# Substitutions in a minibinder for a MarR family regulator

The starting design was a 68-residue minibinder that laid two helices against a MarR family winged helix-turn-helix transcriptional regulator from Alicyclobacillus. Every structure and binding effect described here was computed, not measured.

Target sequence: MMSLIEEIQHGQDRAIDRISLTVMQQAMVSGKVRPSDIAKTLQVNPSSVTRRVQTLEDEGRVSVVVDPNDHRSCLIDITDKGREELKRLEDAGLDVFSRILEGWSEDEVCTFANLTLRFANSMKNWRLSHPATQESKSTSPRKKRWR

Starting design: SSSLASFVPAPFYLALMSLFYQAAKKLAKASGEDAEEVAKEAAKEKEEGRKIFIEGEKLAAELEKEEQ

The binder's first helix made mostly nonpolar contacts. Its F7 and P11 rested on target F119 and M123, while its M17, F20 and Y21 covered a patch around target L94 and F97. Farther along, binder K25 and K29 formed salt bridges with target E106.

On the second helix, binder R50 lay across target Q25, M28 and V29 and paired with target E90. Binder F53 and I54 also met target Q25, and binder E57 and E66 paired with target R18 and R127, respectively.

## Trial 1: P9→R/E66→D/E67→A

As a result of P9→R/E66→D/E67→A, predicted affinity increased over the starting design. Binder D66 kept the salt bridge to target R127 with a shorter side chain, and position 67 still had no steady partner. Binder R9 reached target R18, which the proline had not, but this brought like charges together. The contacts do not readily explain the gain. The variant became the current lead.

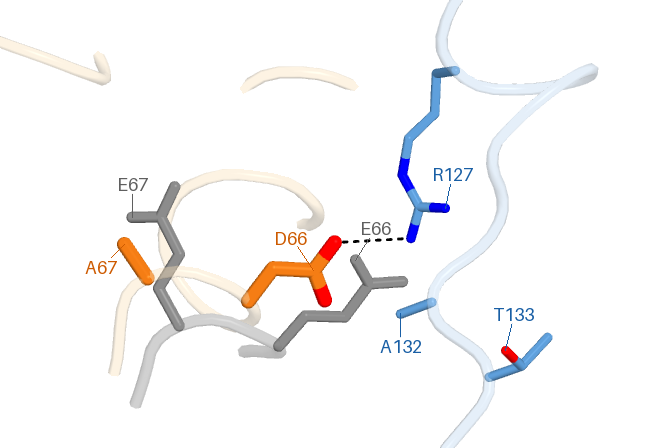
E66→D/E67→A near target R127, A132 and T133, with old side chains in gray, new ones in orange and target residues in blue. Throughout, dashed lines are the polar contacts of just the one model drawn; the discussion ignores those that don't recur across predictions.

## Trial 2: F12→L/E55→D/E62→D

Next came F12→L/E55→D/E62→D, and the result was a looser predicted binder than the current lead. Binder L12 still rested on target A120, but binder D55 and D62 lost the salt bridges to target K124 and R127. Aspartate's shorter reach may have mattered, even though D62 found a hydrogen bond to target Q43.

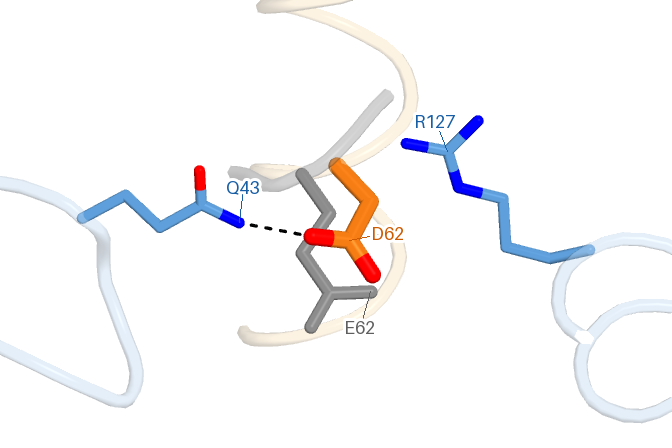
E62→D with target Q43 and R127.

## Trial 3: F12→D/K25→R/K29→R

For the F12→D/K25→R/K29→R variant, computed affinity fell far below that of the current lead. Both arginines preserved the salt bridges to target E106. Binder D12, however, only grazed target A120, where the phenylalanine had sat. A carboxylate is costly to strip of water beside a nonpolar surface, making it a plausible cause.

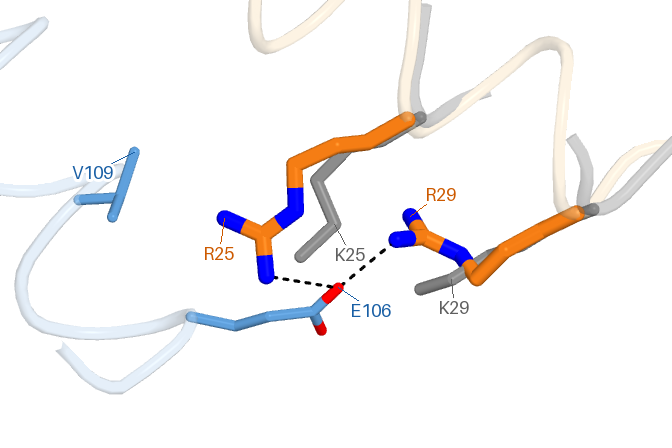
K25→R/K29→R beside target E106 and V109.

## Trial 4: F12→H/Y13→F/E47→N

With F12→H/Y13→F/E47→N made, recognition of the target was predicted to improve. Binder H12 kept a ring against target A120 and also reached target M123. Binder F13, lacking tyrosine's hydroxyl, settled on the nonpolar target I8. Where binder E47 had only brushed target V29, asparagine lay against it and hydrogen-bonded to the backbone of target M28. Any of these could have helped, and all three were carried into the new lead.

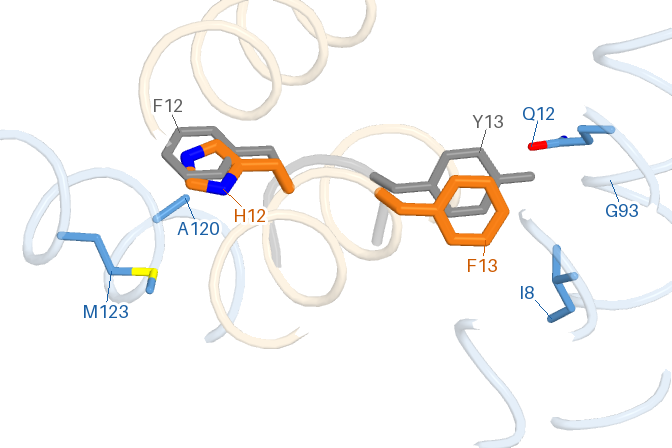
F12→H/Y13→F among target I8, Q12, A120 and M123.

## Trial 5: S6→D/F7→L/S18→L

After S6→D/F7→L/S18→L, predicted affinity held about level. Binder S18 had touched target A113, and the larger leucine added target F97, F112 and T116. Meanwhile, binder L7 largely withdrew from target M123, and position 6 stayed free. Gains and losses may have cancelled, and the substitutions were not kept.

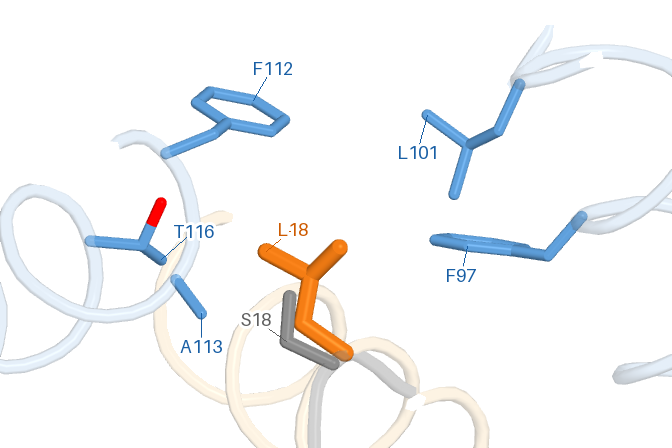
S18→L with target F97, F112, A113 and T116.

## Trial 6: K25→E/R50→K/A61→S

The combination K25→E/R50→K/A61→S gave a far looser predicted binder than the current lead. No reliable bound arrangement emerged, so only the old contacts offer clues. Binder K25 had paired with target E106, which glutamate would be expected to repel. The other substitutions altered binder R50, the partner of target E90, and binder A61, which had rested on target L42 and Q43.

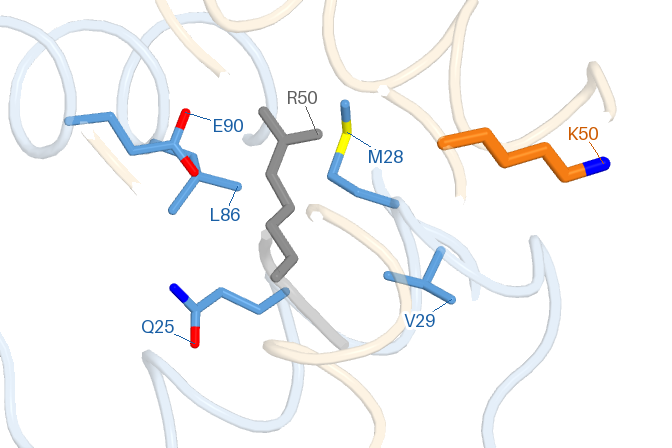
R50→K laid onto the earlier design's pose, near target Q25, M28, V29 and E90.

## Trial 7: L16→P/F20→L/K25→Q

For L16→P/F20→L/K25→Q, modelled affinity dropped steeply, and the variant's placement was uncertain. Binder L16 had hardly touched target Q25, but proline lacks the backbone hydrogen that a helix needs and may have distorted the first helix. The variant also gave up a ring against target E90 and a positive charge beside target E106.

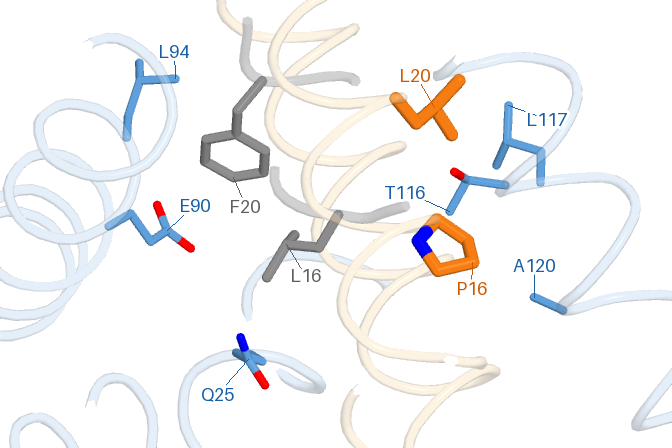
L16→P/F20→L overlaid on the earlier pose, with target Q25, E90, L94 and L117.

## Trial 8: F7→R/A24→V/R50→K

Once F7→R/A24→V/R50→K was introduced, predicted recognition deteriorated sharply. With no dependable complex to inspect, the reasons are tentative. Arginine put a charge where binder F7 had met the nonpolar target M123, valine added bulk near target L94, and lysine removed the flat guanidinium group that had paired with target E90.

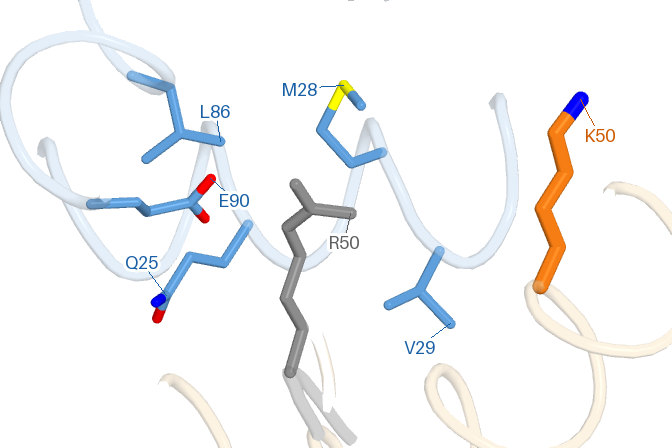
R50→K superimposed on the earlier pose, beside target Q25, M28, V29 and E90.

## Trial 9: M17→H/R50→Y/I54→Y

As a result of M17→H/R50→Y/I54→Y, computed affinity decreased greatly. Binder H17, more polar and less flexible than methionine, lost touch with target L94. Binder Y50 covered the same surface as arginine but replaced the salt bridge to target E90 with a hydrogen bond. Binder Y54 traded target Q25 for T22, and binder N47 lost its contacts, suggesting that the rings disturbed the local fit.

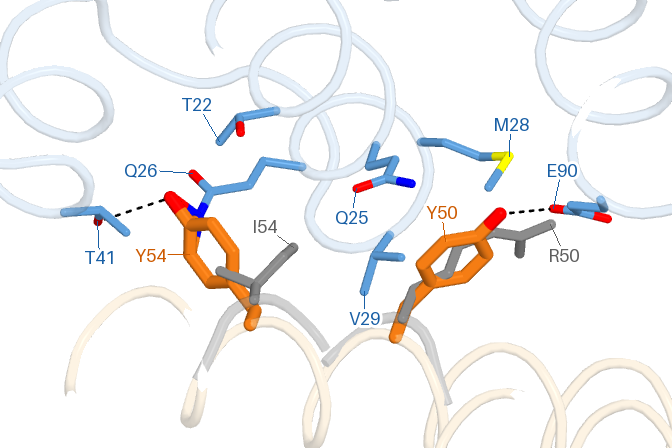
R50→Y/I54→Y among target T22, Q25, Q26 and E90.

## Trial 10: R9→Q/M17→T/S18→N

Evaluating R9→Q/M17→T/S18→N produced a much weaker predicted binder than the current lead, with no trustworthy placement. Glutamine removed the like charge near target R18, and asparagine enlarged the polar side chain facing target A113. Threonine, short and less suited to helices, probably could not replace binder M17 across target G93, L94 and F97.

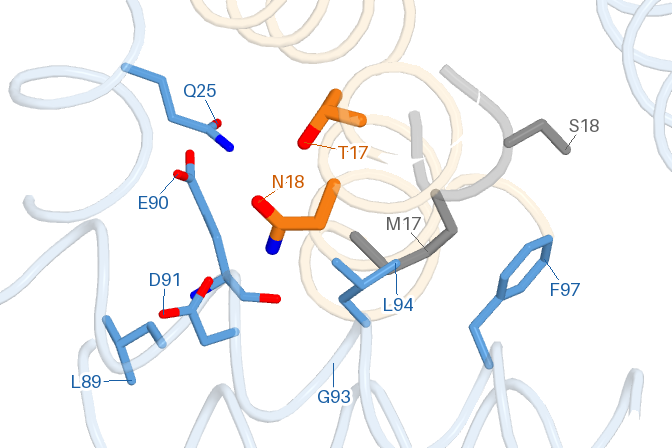
M17→T/S18→N laid onto the earlier pose, near target G93, L94 and F97.

## Trial 11: V8→F/L19→W/F53→M

For the V8→F/L19→W/F53→M variant, predicted affinity fell a long way. Binder F8 still met target M123, but binder W19, despite its size, lost leucine's contact with target L117. Binder M53 left target L21 and only skimmed target Q25. Poorer nonpolar packing on both helices is a likely explanation.

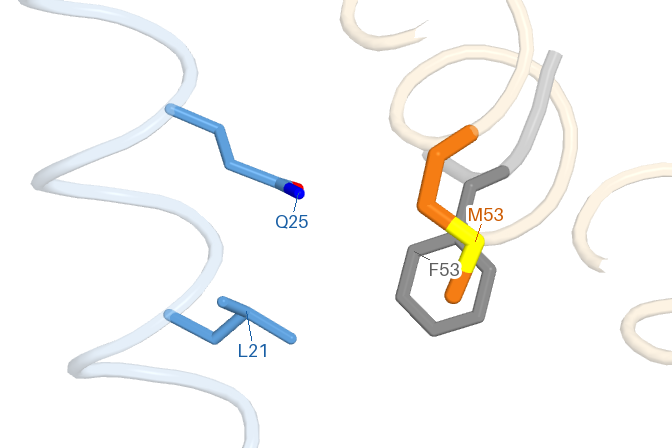
F53→M with target L21 and Q25.

## Trial 12: R9→K/R50→Y/F53→W

With R9→K/R50→Y/F53→W in place, recognition was predicted to deteriorate. Binder K9 left a positive charge near target R18, as before. Binder Y50 again gave up the salt bridge to target E90, and binder W53 lost target L21, only brushing target Q9 and Q25. The bigger ring apparently fitted less well than phenylalanine.

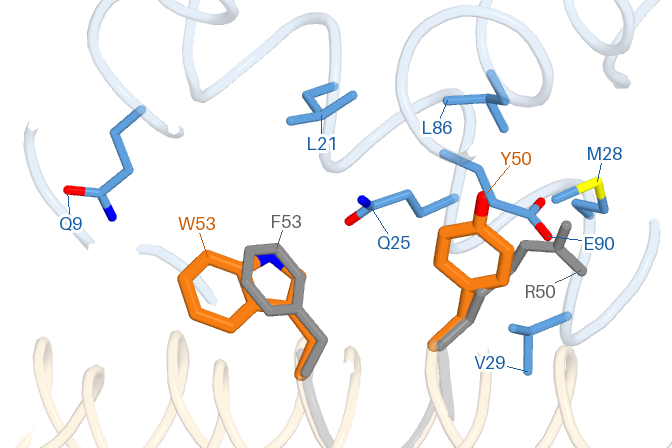
R50→Y/F53→W near target L21, Q25, M28 and E90.

## Trial 13: V8→W/I54→R/K65→Q

Following V8→W/I54→R/K65→Q, modelled affinity decreased sharply, and the binder could not be positioned reliably. Binder V8 had sat against target M123, binder I54 against target Q25 and Q26, and binder K65 against target Q43. Tryptophan and arginine may have crowded sites that held compact side chains, though no new contacts could confirm this.

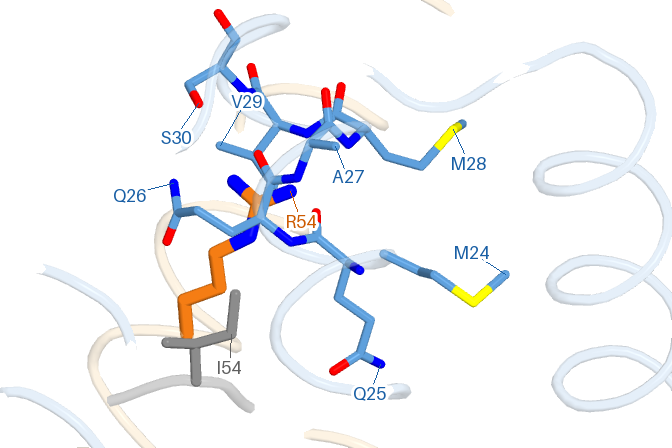
I54→R overlaid on the earlier pose, with target Q25, Q26 and V29.

## Trial 14: L19→F/K25→H/R50→K

The candidate here was L19→F/K25→H/R50→K, and it was predicted to bind far more loosely than the current lead. Binder K50 kept its charge yet lost target M28 and the salt bridge to target E90, suggesting that arginine's reach and shape mattered. Binder H25 hydrogen-bonded to target E106 in place of a salt bridge, and binder F19 barely retained the contact with target L117.

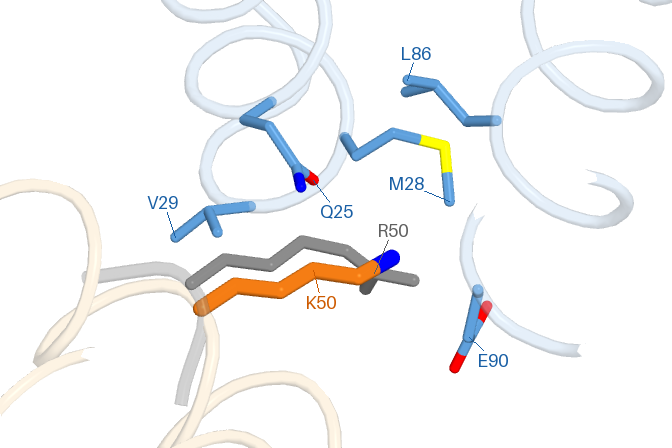
R50→K beside target Q25, M28, V29 and E90.

## Trial 15: S18→Q/K25→Y/E62→L

For S18→Q/K25→Y/E62→L, computed affinity fell steeply. Binder Q18 spread from target A113 onto F97, F112 and T116, as leucine had, but brought an amide into largely nonpolar surroundings. Binder Y25 and L62 still touched target E106 and R127, respectively, without the salt bridges. Either the amide or the lost charge pairs could have been costly.

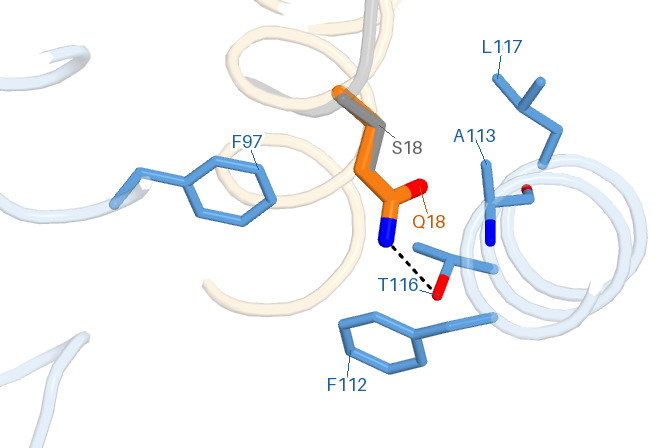
S18→Q among target F97, F112, A113 and T116.

## Trial 16: F20→Q/Y21→K/K65→G

When F20→Q/Y21→K/K65→G was made, predicted recognition worsened greatly. Binder Y21 had spanned target L94, F97, S98, L101 and V109, whereas lysine merely grazed target L94. Binder Q20 gained a hydrogen bond to target E90, and binder G65 nearly lost target Q43. Uncovering the broad patch beneath the tyrosine seems the likeliest cause.

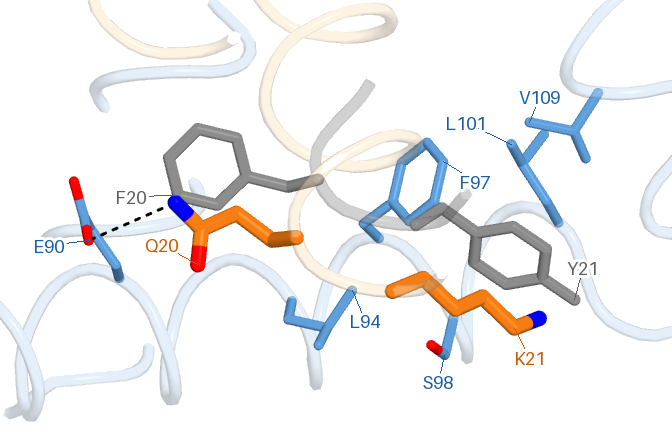
F20→Q/Y21→K with target E90, L94, F97 and V109.

## Trial 17: L14→T/Y21→V/K29→N

As a result of L14→T/Y21→V/K29→N, predicted affinity decreased. Binder V21 kept the tyrosine's partners except target S98, which may explain why the drop was milder than in the lysine variant. Binder T14 shifted from target F97 to F112 and T116. Target E106 lost its salt bridges with the binder's lysines, taking a hydrogen bond from binder N29 instead.

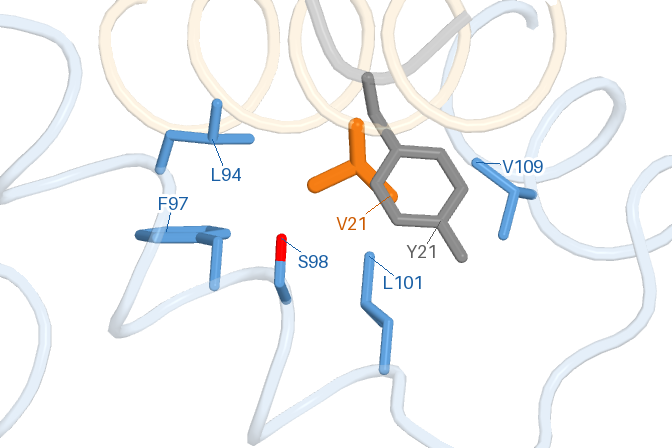
Y21→V near target L94, F97, S98, L101 and V109.

## Trial 18: H12→F/Q22→V/F53→Y

Testing H12→F/Q22→V/F53→Y yielded a looser predicted binder than the current lead. The restored binder F12 kept target A120 but lost target M123, and binder Y53 kept target L21 but lost target Q25. Binder V22 gave up glutamine's faint contacts around target C110. Several small losses may have added up.

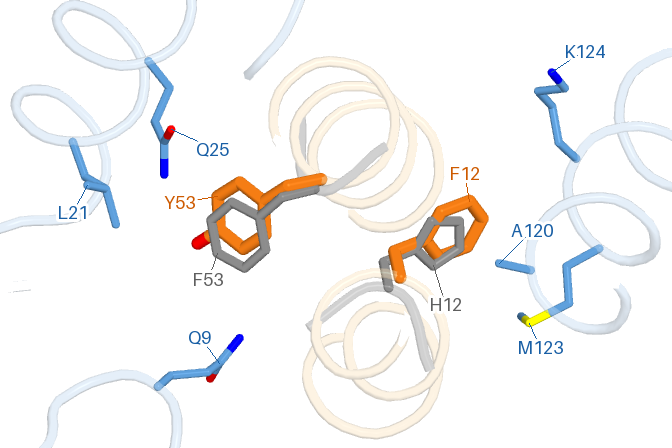
H12→F/F53→Y with target L21, Q25, A120 and M123.

## Trial 19: F13→L/E57→H/E62→Q

For the F13→L/E57→H/E62→Q variant, modelled affinity fell far below that of the current lead. Binder L13 still met target I8 and added target Q9. Binder H57 and Q62 remained against target R18 and R127 but no longer formed salt bridges, suggesting that touching these arginines was a poor substitute for matching their charge.

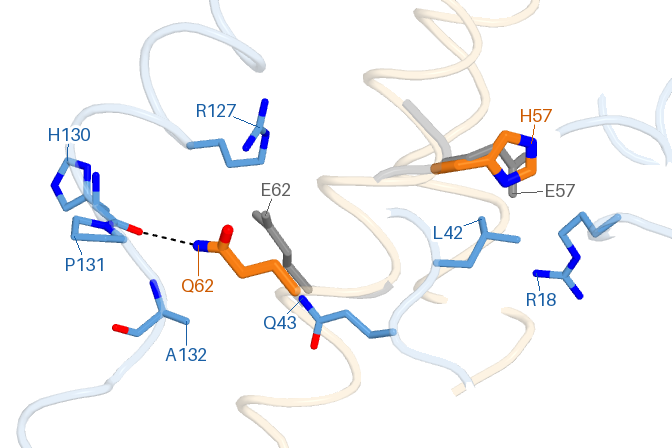
E57→H/E62→Q near target R18, L42, R127 and A132.

## The final design

The best design was the lead from trial 4, carrying P9→R/F12→H/Y13→F/E47→N/E66→D/E67→A. It was predicted to bind far better than the starting design, and its interface was modelled with confidence.

Final sequence: SSSLASFVRAPHFLALMSLFYQAAKKLAKASGEDAEEVAKEAAKEKNEGRKIFIEGEKLAAELEKDAQ

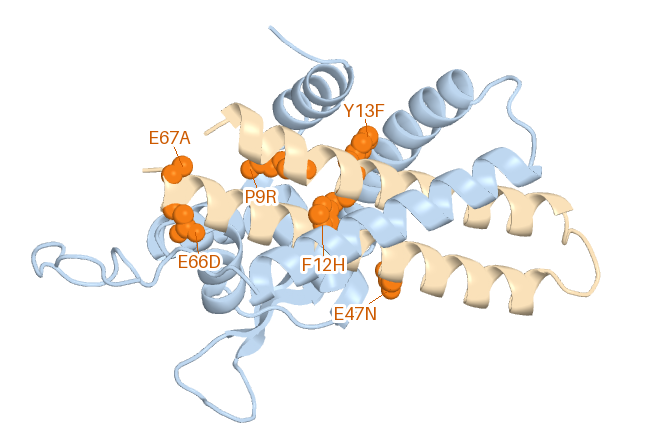
The whole final complex, with the target in pale blue, the binder in pale orange and side chains that differ from the start as orange spheres.

## What this target wants from a binder

Because substitutions always came in groups, the preferences of individual positions are inferences. On the first helix, the predictions favor nonpolar coverage: binder M17 and Y21 over the patch around target L94 and F97, binder L19 on target L117, and binder F7, V8 and P11 around target M123. The favored combination also put histidine against target A120 and phenylalanine against target I8, at binder positions 12 and 13.

On the second helix, they favor binder R50 reaching across target M28 to E90, binder F53 and I54 around target Q25, and binder N47 at the backbone of target M28. They also favor matched charges, with binder K25 and K29 facing target E106, binder E57 facing target R18, and binder E62 and D66 facing target R127.

The predictions argue against neutralizing those pairs, putting charges at binder positions 7, 12 or 21, or placing proline in the middle of the first helix. Even similar side chains deserve caution: every variant that replaced binder R50 or F53 was predicted to bind more weakly.